Q: What surface does this minibinder cover on its target, the sn-glycerol-3-phosphate transporter from Comamonadaceae?

Target sequence: MSHPFSARHALVLGALLLGTAASAQNNNSTSDWAGWTFGLSPYTLHYSDAKKENEWEPDDEKHSYVWLVQAEKRLDARHIAGLALFSNSFGQFTQYAYYGWQFQPLDSLPGLYAKVTAGVIHGYKEPYHKKIPFNHKSGWGLTAIPAIGYQITPHWSAQLNILGNAGLMAQINYTLR

Starting binder: GGGFAAAFFALVPPNLSSDDLPALIVFYRVVIYPVDKQIEKYEKEGDDEDNKENIKQLKAIKKAAEAALKSLLAQQ

Computed backbone of the complex, before any changes:
């Protein structure tokens, strides 16, 4: 029958979408969309690939089309929430809905930022479901992603997502003002 | 299920600034390409239940992104 799991996830994501839609309707010169960041990644470096050319792996990622698109809202000076859609390293379509913290770790370098997100991830299904520590074979799990980045202009930033001990994902972001 | 991500990408900010509008147009153009490629990949892999659900979800996202792009282009 229906999965209570899917109904609850639709409710949570629906609440996020309703909150952003209500926010977006009350604007003037600085829209409610100010502070929204849109991100793209066409590339992930895997440490195993950098060391060794073309070892047989249980995935087809090494030649697969790894991509990410992301939309993220700054909630206040330190807090963010967002949604990422991507093809994981094993070619599986994955969604990540998250809450997080963004902060400036060095006062002397104000453009440098650190980010830690945590949230619900879906898409790491058998046989790769164990690549996420708190993940069921159905593909539903919890994860946290640290990142470091640099705000190059008021709009543009570059970011590296740290994928545990597996690799690094490079990302470019544009922030609406 | 499969509609929540599509609903998210259907959101189009109204009255975007002249700096922001071109950037968001590019974002949605770039979104559509890998989504379409992911659909093609699953269509080649066969008809199991997971592939069908992913294709349905990705097609909804593609349609939402195309509609958002049209709406953004109308702001120009």
């Amino acid at each position: 029958m229906s999965h209570p799991f899917s109904a609850r996830h639709a409710l949570v994501l629906g609440a996020l979408l309703l909150g952003t839609a209500a926010s977006a309707q009350n604007n003037n010169s600085t829209s409610d969309w100010a502070g929204w960041t849109f991100g793209l990644s066409p590339y992930t470096l895997h440490y195993s690939d950098a060391k060794k050319e073309n070892e047989w792996e249980p995935d087809d990622e090494k030649h697969s089309y790894v991509w990410l698109v992301q939309a993220e809202k700054r909630l206040d000076a330190r807090h963010i929430a967002g949604l990422a859609l991507f093809s994981n390293s094993f070619g599986q379509f994955t969604q990540y809905a998250y809450y997080g913290w963004q902060f400036q770790p060095l006062d002397s370098l104000p453009g440098l930022y650190a980010k830690v997100t945590a949230g619900v991830i879906h898409g790491y299904k058998e046989p790769y479901h164990k690549k996420i520590p708190f993940n069921h074979k159905s593909g539903w799990g919890l994860t946290a992603i640290p990142a470091i980045g640099y705000q190059i202009t008021p709009h543009w930033s570059a970011q590296l997502n740290i994928l545990g001990n597996a690799g690094l994902m490079a990302q470019i972001n544009y922030t609406l003002r | 299920g499969g509609g929540f991500a599509a609903a998210f990408f259907a959101l189009v900010p109204p009255n975007l600034s002249s700096d922001d509008l071109p950037a968001l147009i590019v974002f949605y153009r770039v979104v559509i390409y890998p989504v379409d490629k992911q659909i093609e990949k699953y269509e080649k892999e066969g008809d199991d239940e997971d592939n069908k659900e992913n294709i349905k979800q990705l097609k909804a996202i593609k349609k939402a992104a195309e509609a958002a792009l049209k709406s953004l282009l109308a702001q120009q």

A: Its three helices lie mainly across strands rich in aromatic and aliphatic side chains, including the target's F38, W67, V69, L85, F93 and Y174. A binder loop also meets the target's W33. All structures and changes in binding here are computed, not measured. Each design modifies the template, meaning the best design so far.

Q: What does G1S+F8V+L11Q do?

A: The modelled interaction gets stronger, and this becomes the template. In helix 1, V8 keeps the target's L83 but gives up L17, W36 and A71. Loop residue 11 still meets the target's W33, now with a polar amide, while position 1 stays outside the interface. These contacts do not explain the gain.

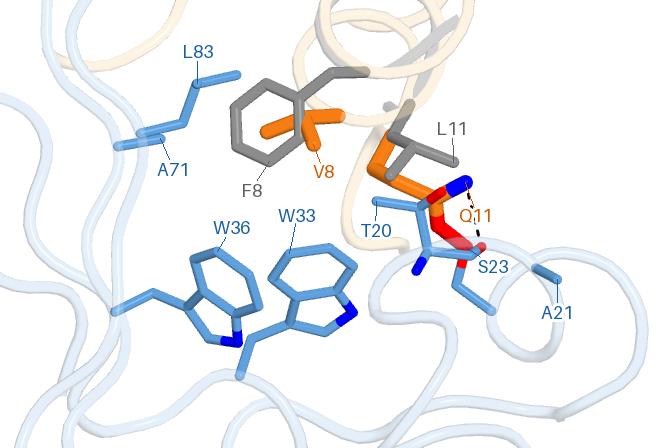
F8V+L11Q near target W33, W36, A71 and L83, with old side chains gray, new ones orange and target residues blue. Dashes in these pictures mark polar contacts in a single prediction; some don't hold up in repeat predictions, and the text doesn't count them.

Q: What about V8F+F9L+Q11L?

A: It is predicted to be damaging, so the template stays. F8 regains its wider contacts and L11 still meets target W33. However, F9 in helix 1 spans the target's V69, Q70, A71 and L85, whereas leucine reaches only L85. This design cannot separate the three effects.

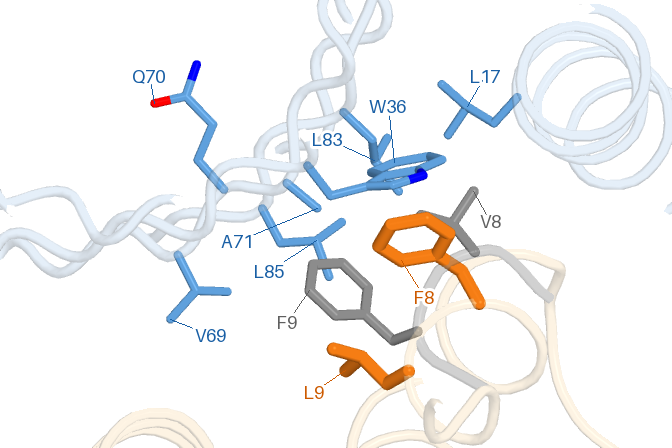
V8F+F9L beside target W36, V69, A71, L83 and L85.

Q: How does P13G+Q38I+L58F fare?

A: The modelled interaction gets far weaker, and the design is dropped. In the template, P13 rests against target W33, L58 against target F93, and Q38 hydrogen-bonds to the target's W67, S87 and G91 backbone. Isoleucine cannot make those bonds and glycine may loosen the loop, but the variant cannot be placed reliably, so these are guesses.

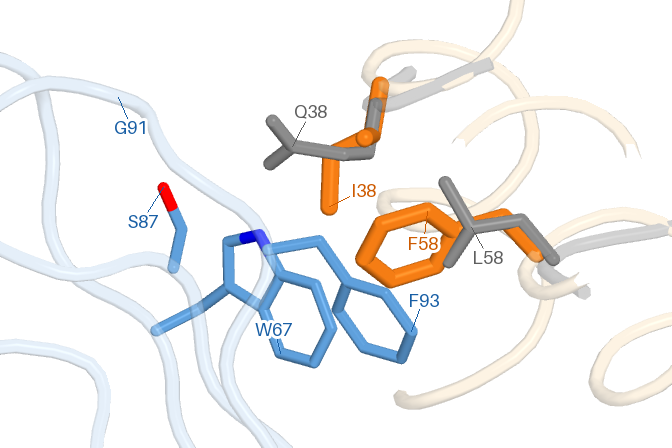
Q38I+L58F overlaid on the earlier pose, with target W67, S87, G91 and F93.

Q: And P34N?

A: This substitution is predicted to be advantageous and joins the template. Both residues lie against the target's W67. Position 34 is within helix 2, where proline interrupts backbone hydrogen bonding, so asparagine may let the helix settle better. Consistent with that, binder residues P13, F27 and Q38 gain contacts with target L176, V69 and F93 respectively, although D50 sits less snugly against target K125.

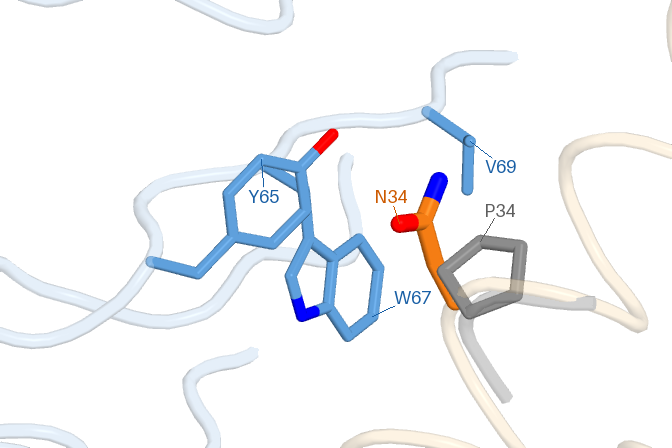
P34N with target Y65, W67 and V69.

Q: What happens with F27N?

A: The modelled interaction weakens, so F27 stays. Its ring extends from helix 2 across the target's F38, V69 and Q70, while asparagine retains only F38. A small polar group probably covers this largely hydrophobic patch poorly.

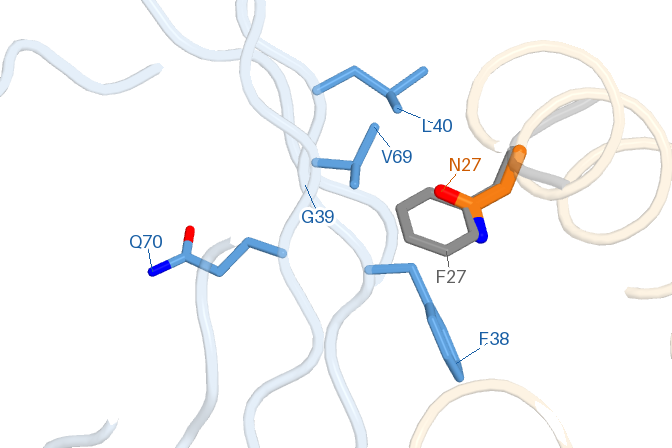
F27N among target F38, L40, V69 and Q70.

Q: What does F9L do alone?

A: It is predicted to be tolerated, leaving the template unchanged. Phenylalanine contacts the target's V69, A71, L83 and L85, whereas leucine only grazes L85, and binder Q38 lies less closely against target W67. New contacts may compensate: F27 reaches target L40, and Q57 hydrogen-bonds to target Q95.

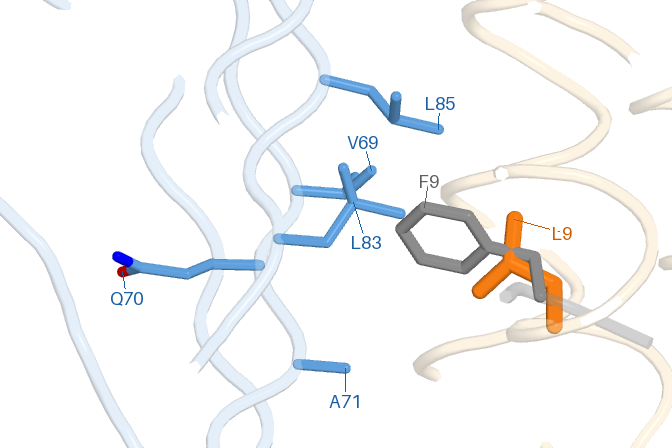
F9L facing target V69, A71, L83 and L85.

Q: How about Q11L+N34P+Q57D?

A: That combination is predicted to be severely damaging and is set aside. L11 adds the target's W36 to its W33 contact, while D57 in helix 3 nearly loses target F93. P34 still meets target W67, but the contacts that arrived with N34 disappear. Restoring proline therefore plausibly contributes, though it may not account for the whole loss.

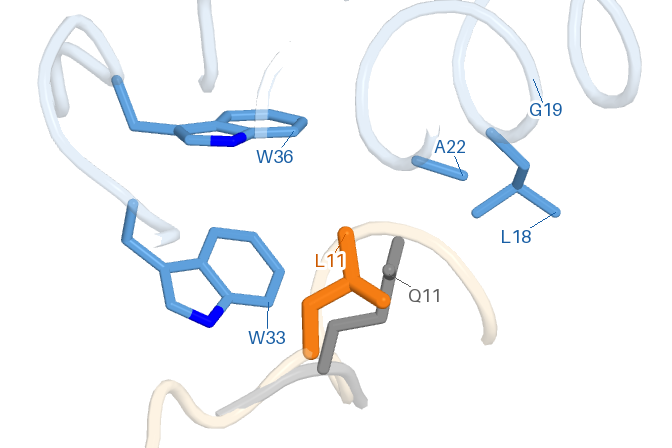
Q11L next to target W33 and W36.

Q: What comes of V12I+K37V+D50E?

A: The modelled interaction gets weaker, and none is kept. Loop residue 12 still just brushes target W33, and residue 37 in helix 2 still meets target Y65. In helix 3, E50 preserves the salt bridge to target K125 and lies closer against it. Nothing in these contacts explains the decline.

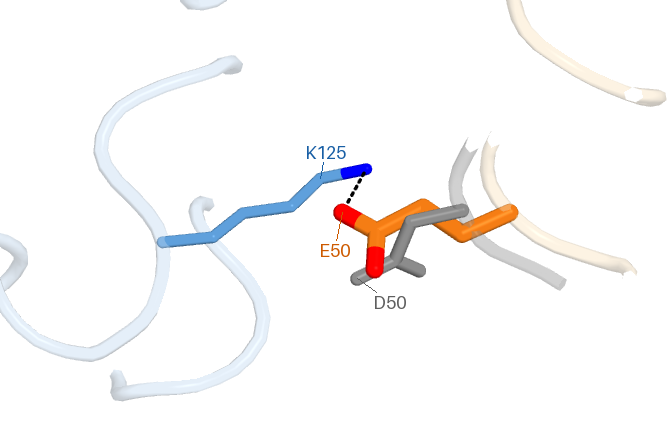
D50E and target K125.

Q: And Q11R+L24Q+N54L?

A: A much weaker modelled interaction results, so the template stands. R11 leaves target W33, residue 24 in helix 2 trades target F38 for F103, and residue 54 loses its faint contacts with target F93 and K125. The binder repositions, pulling P13 and L16 off target L176 and breaking the D50 salt bridge. Putting a polar residue at the hydrophobic F38 contact is one possible cause.

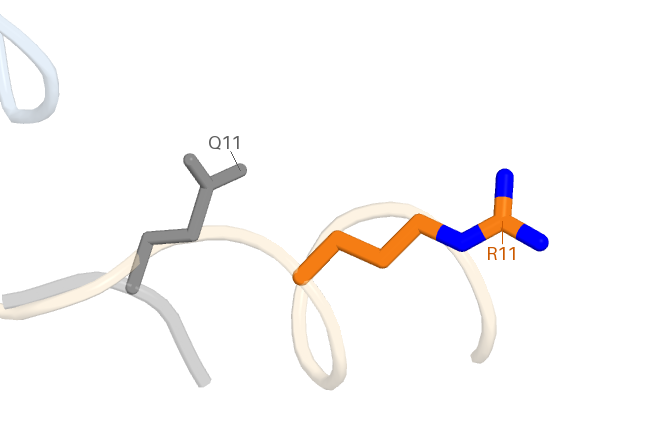
Q11R, with the old binder superimposed on the new pose.

Q: What is the effect of V30T+Q57D+K70A?

A: The modelled interaction is essentially unchanged, and the template is retained. Threonine, similar in shape to valine, keeps position 30 against target L40. D57 lets go of target F93, position 70 makes no lasting contact either way, and binder L24 picks up target L176.

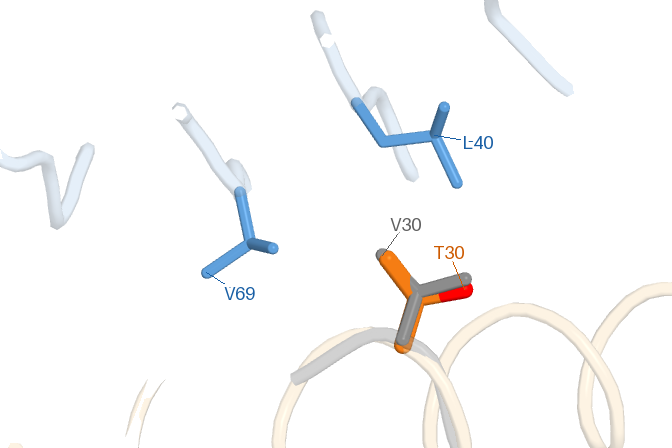
V30T near target L40 and V69.

Q: Where does F4I+F9L+P13K lead?

A: It is predicted to be highly damaging and is discarded. The binder sits differently: residue 4 moves from target G14 to A15, L9 disengages from the strands, and K13 keeps target W33 but loses L176. The binder's Q11 and L16 also part from target W33 and L176 respectively. Disturbing helix 1 and the adjoining loop together may remove too much support.

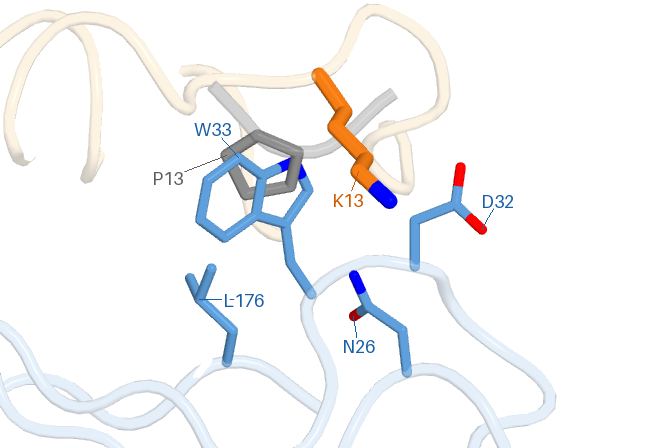
P13K with target D32, W33 and L176.

Q: What about P13M by itself?

A: The modelled interaction becomes weaker, so proline remains. Methionine keeps target W33 and exchanges L176 for F38. Binder L16 also loses target L176, although L24 gains it. Proline's rigidity may hold this loop in a shape that suits the surface.

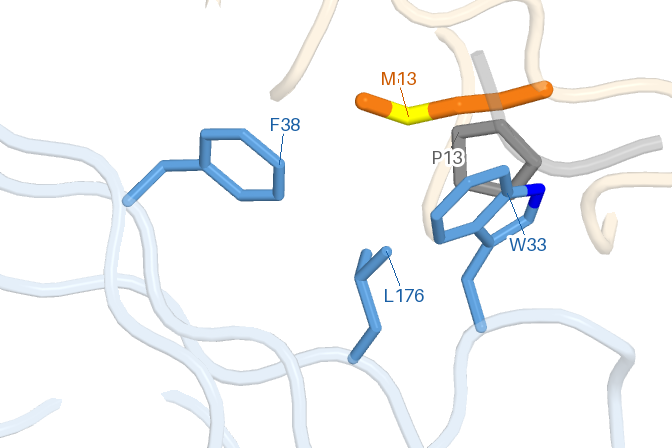
P13M among target W33, F38 and L176.

Q: And V8F alone?

A: It is predicted to be tolerated, without displacing the template. The ring adds target W36 and A71 to valine's L83 contact, while binder P13 loses target L176. Since V8F and F9L are each neutral on this template, the earlier V8F+F9L+Q11L result may reflect Q11L or the combination.

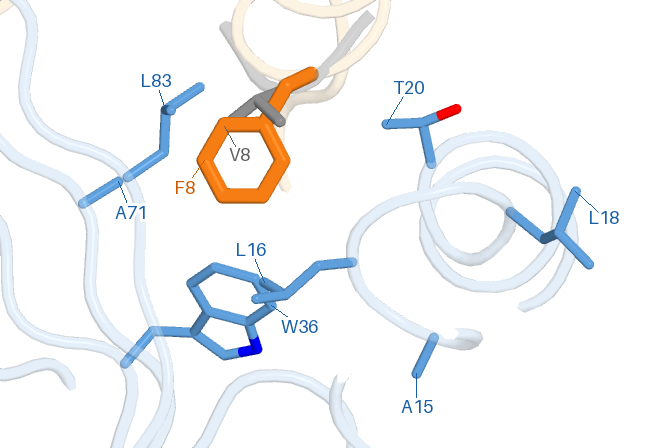
V8F beside target W36, A71 and L83.

Q: How does P14L+A23W+K37V turn out?

A: This design is predicted to be damaging and is not adopted. Of proline's glancing contacts with target S29, T30 and W33, L14 keeps only the last. In helix 2, W23 adds target W156 to alanine's Y174 contact, and V37 stays against target Y65, but K41 loses its hydrogen bond to the target's G91 backbone. Both designs containing K37V do worse, though neither isolates it.

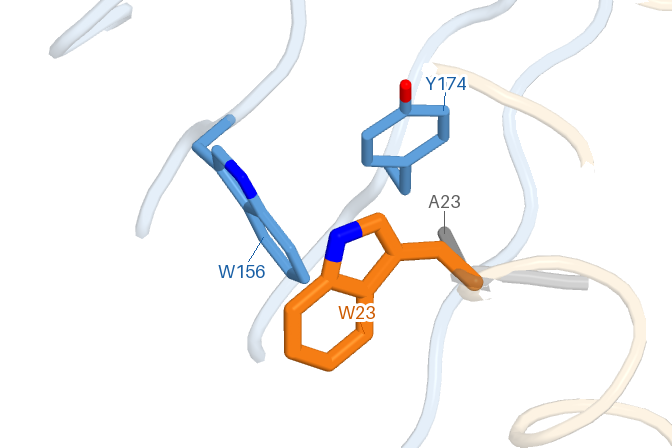
A23W with target W156 and Y174.

Q: What does Q57D do on its own?

A: The modelled interaction holds about steady, and the template keeps Q57. Aspartate gives up target F93, and binder P13 loses target L176. The contact at 57 thus seems dispensable, perhaps because other binder residues also cover F93.

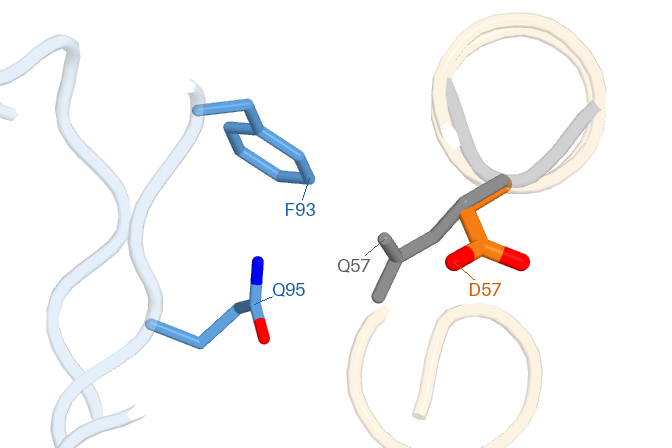
Q57D near target F93 and Q95.

Q: Which design is best overall?

A: The one carrying G1S+F8V+L11Q+P34N. Its modelled interaction is far stronger than the starting binder's, and its interface is predicted with confidence.

Final sequence: SGGFAAAVFAQVPPNLSSDDLPALIVFYRVVIYNVDKQIEKYEKEGDDEDNKENIKQLKAIKKAAEAALKSLLAQQ

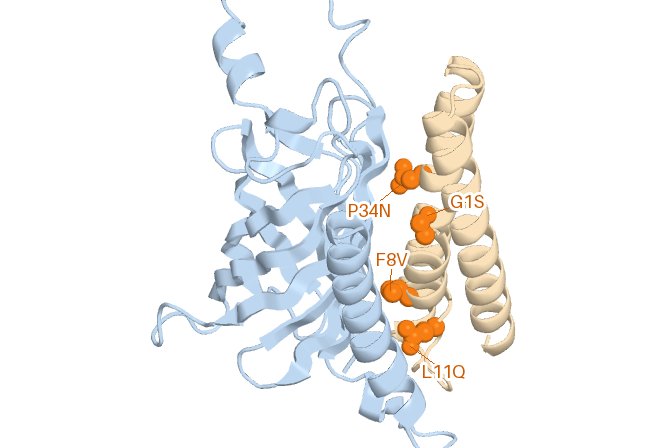
The final complex, with the target pale blue, the binder pale orange and the G1S+F8V+L11Q+P34N side chains as orange spheres.

Q: What does this target want from a binder?

A: The predictions favor hydrophobic coverage of the strands, supported by a suitably shaped backbone. Single substitutions give the clearest evidence: aromatic F27 over target F38 and V69, asparagine rather than proline at helical position 34, and proline at loop position 13 beside target W33.

The favored design also places Q11 against target W33, hydrophobic L24 against target F38, and Y42, L58 and I61 around target F93. Its Q38 and K41 hydrogen-bond to the target's G91 backbone, D20 bonds to target Y174, and acidic D50 pairs with target K125. None of these is tested alone.

Positions 8, 9, 30 and 57 accept some variation, and extra contact from a larger side chain need not help. The predictions argue against a small polar residue at 27, replacing P13, restoring P34, and combinations that strip Q38 of its hydrogen bonds or make position 24 polar.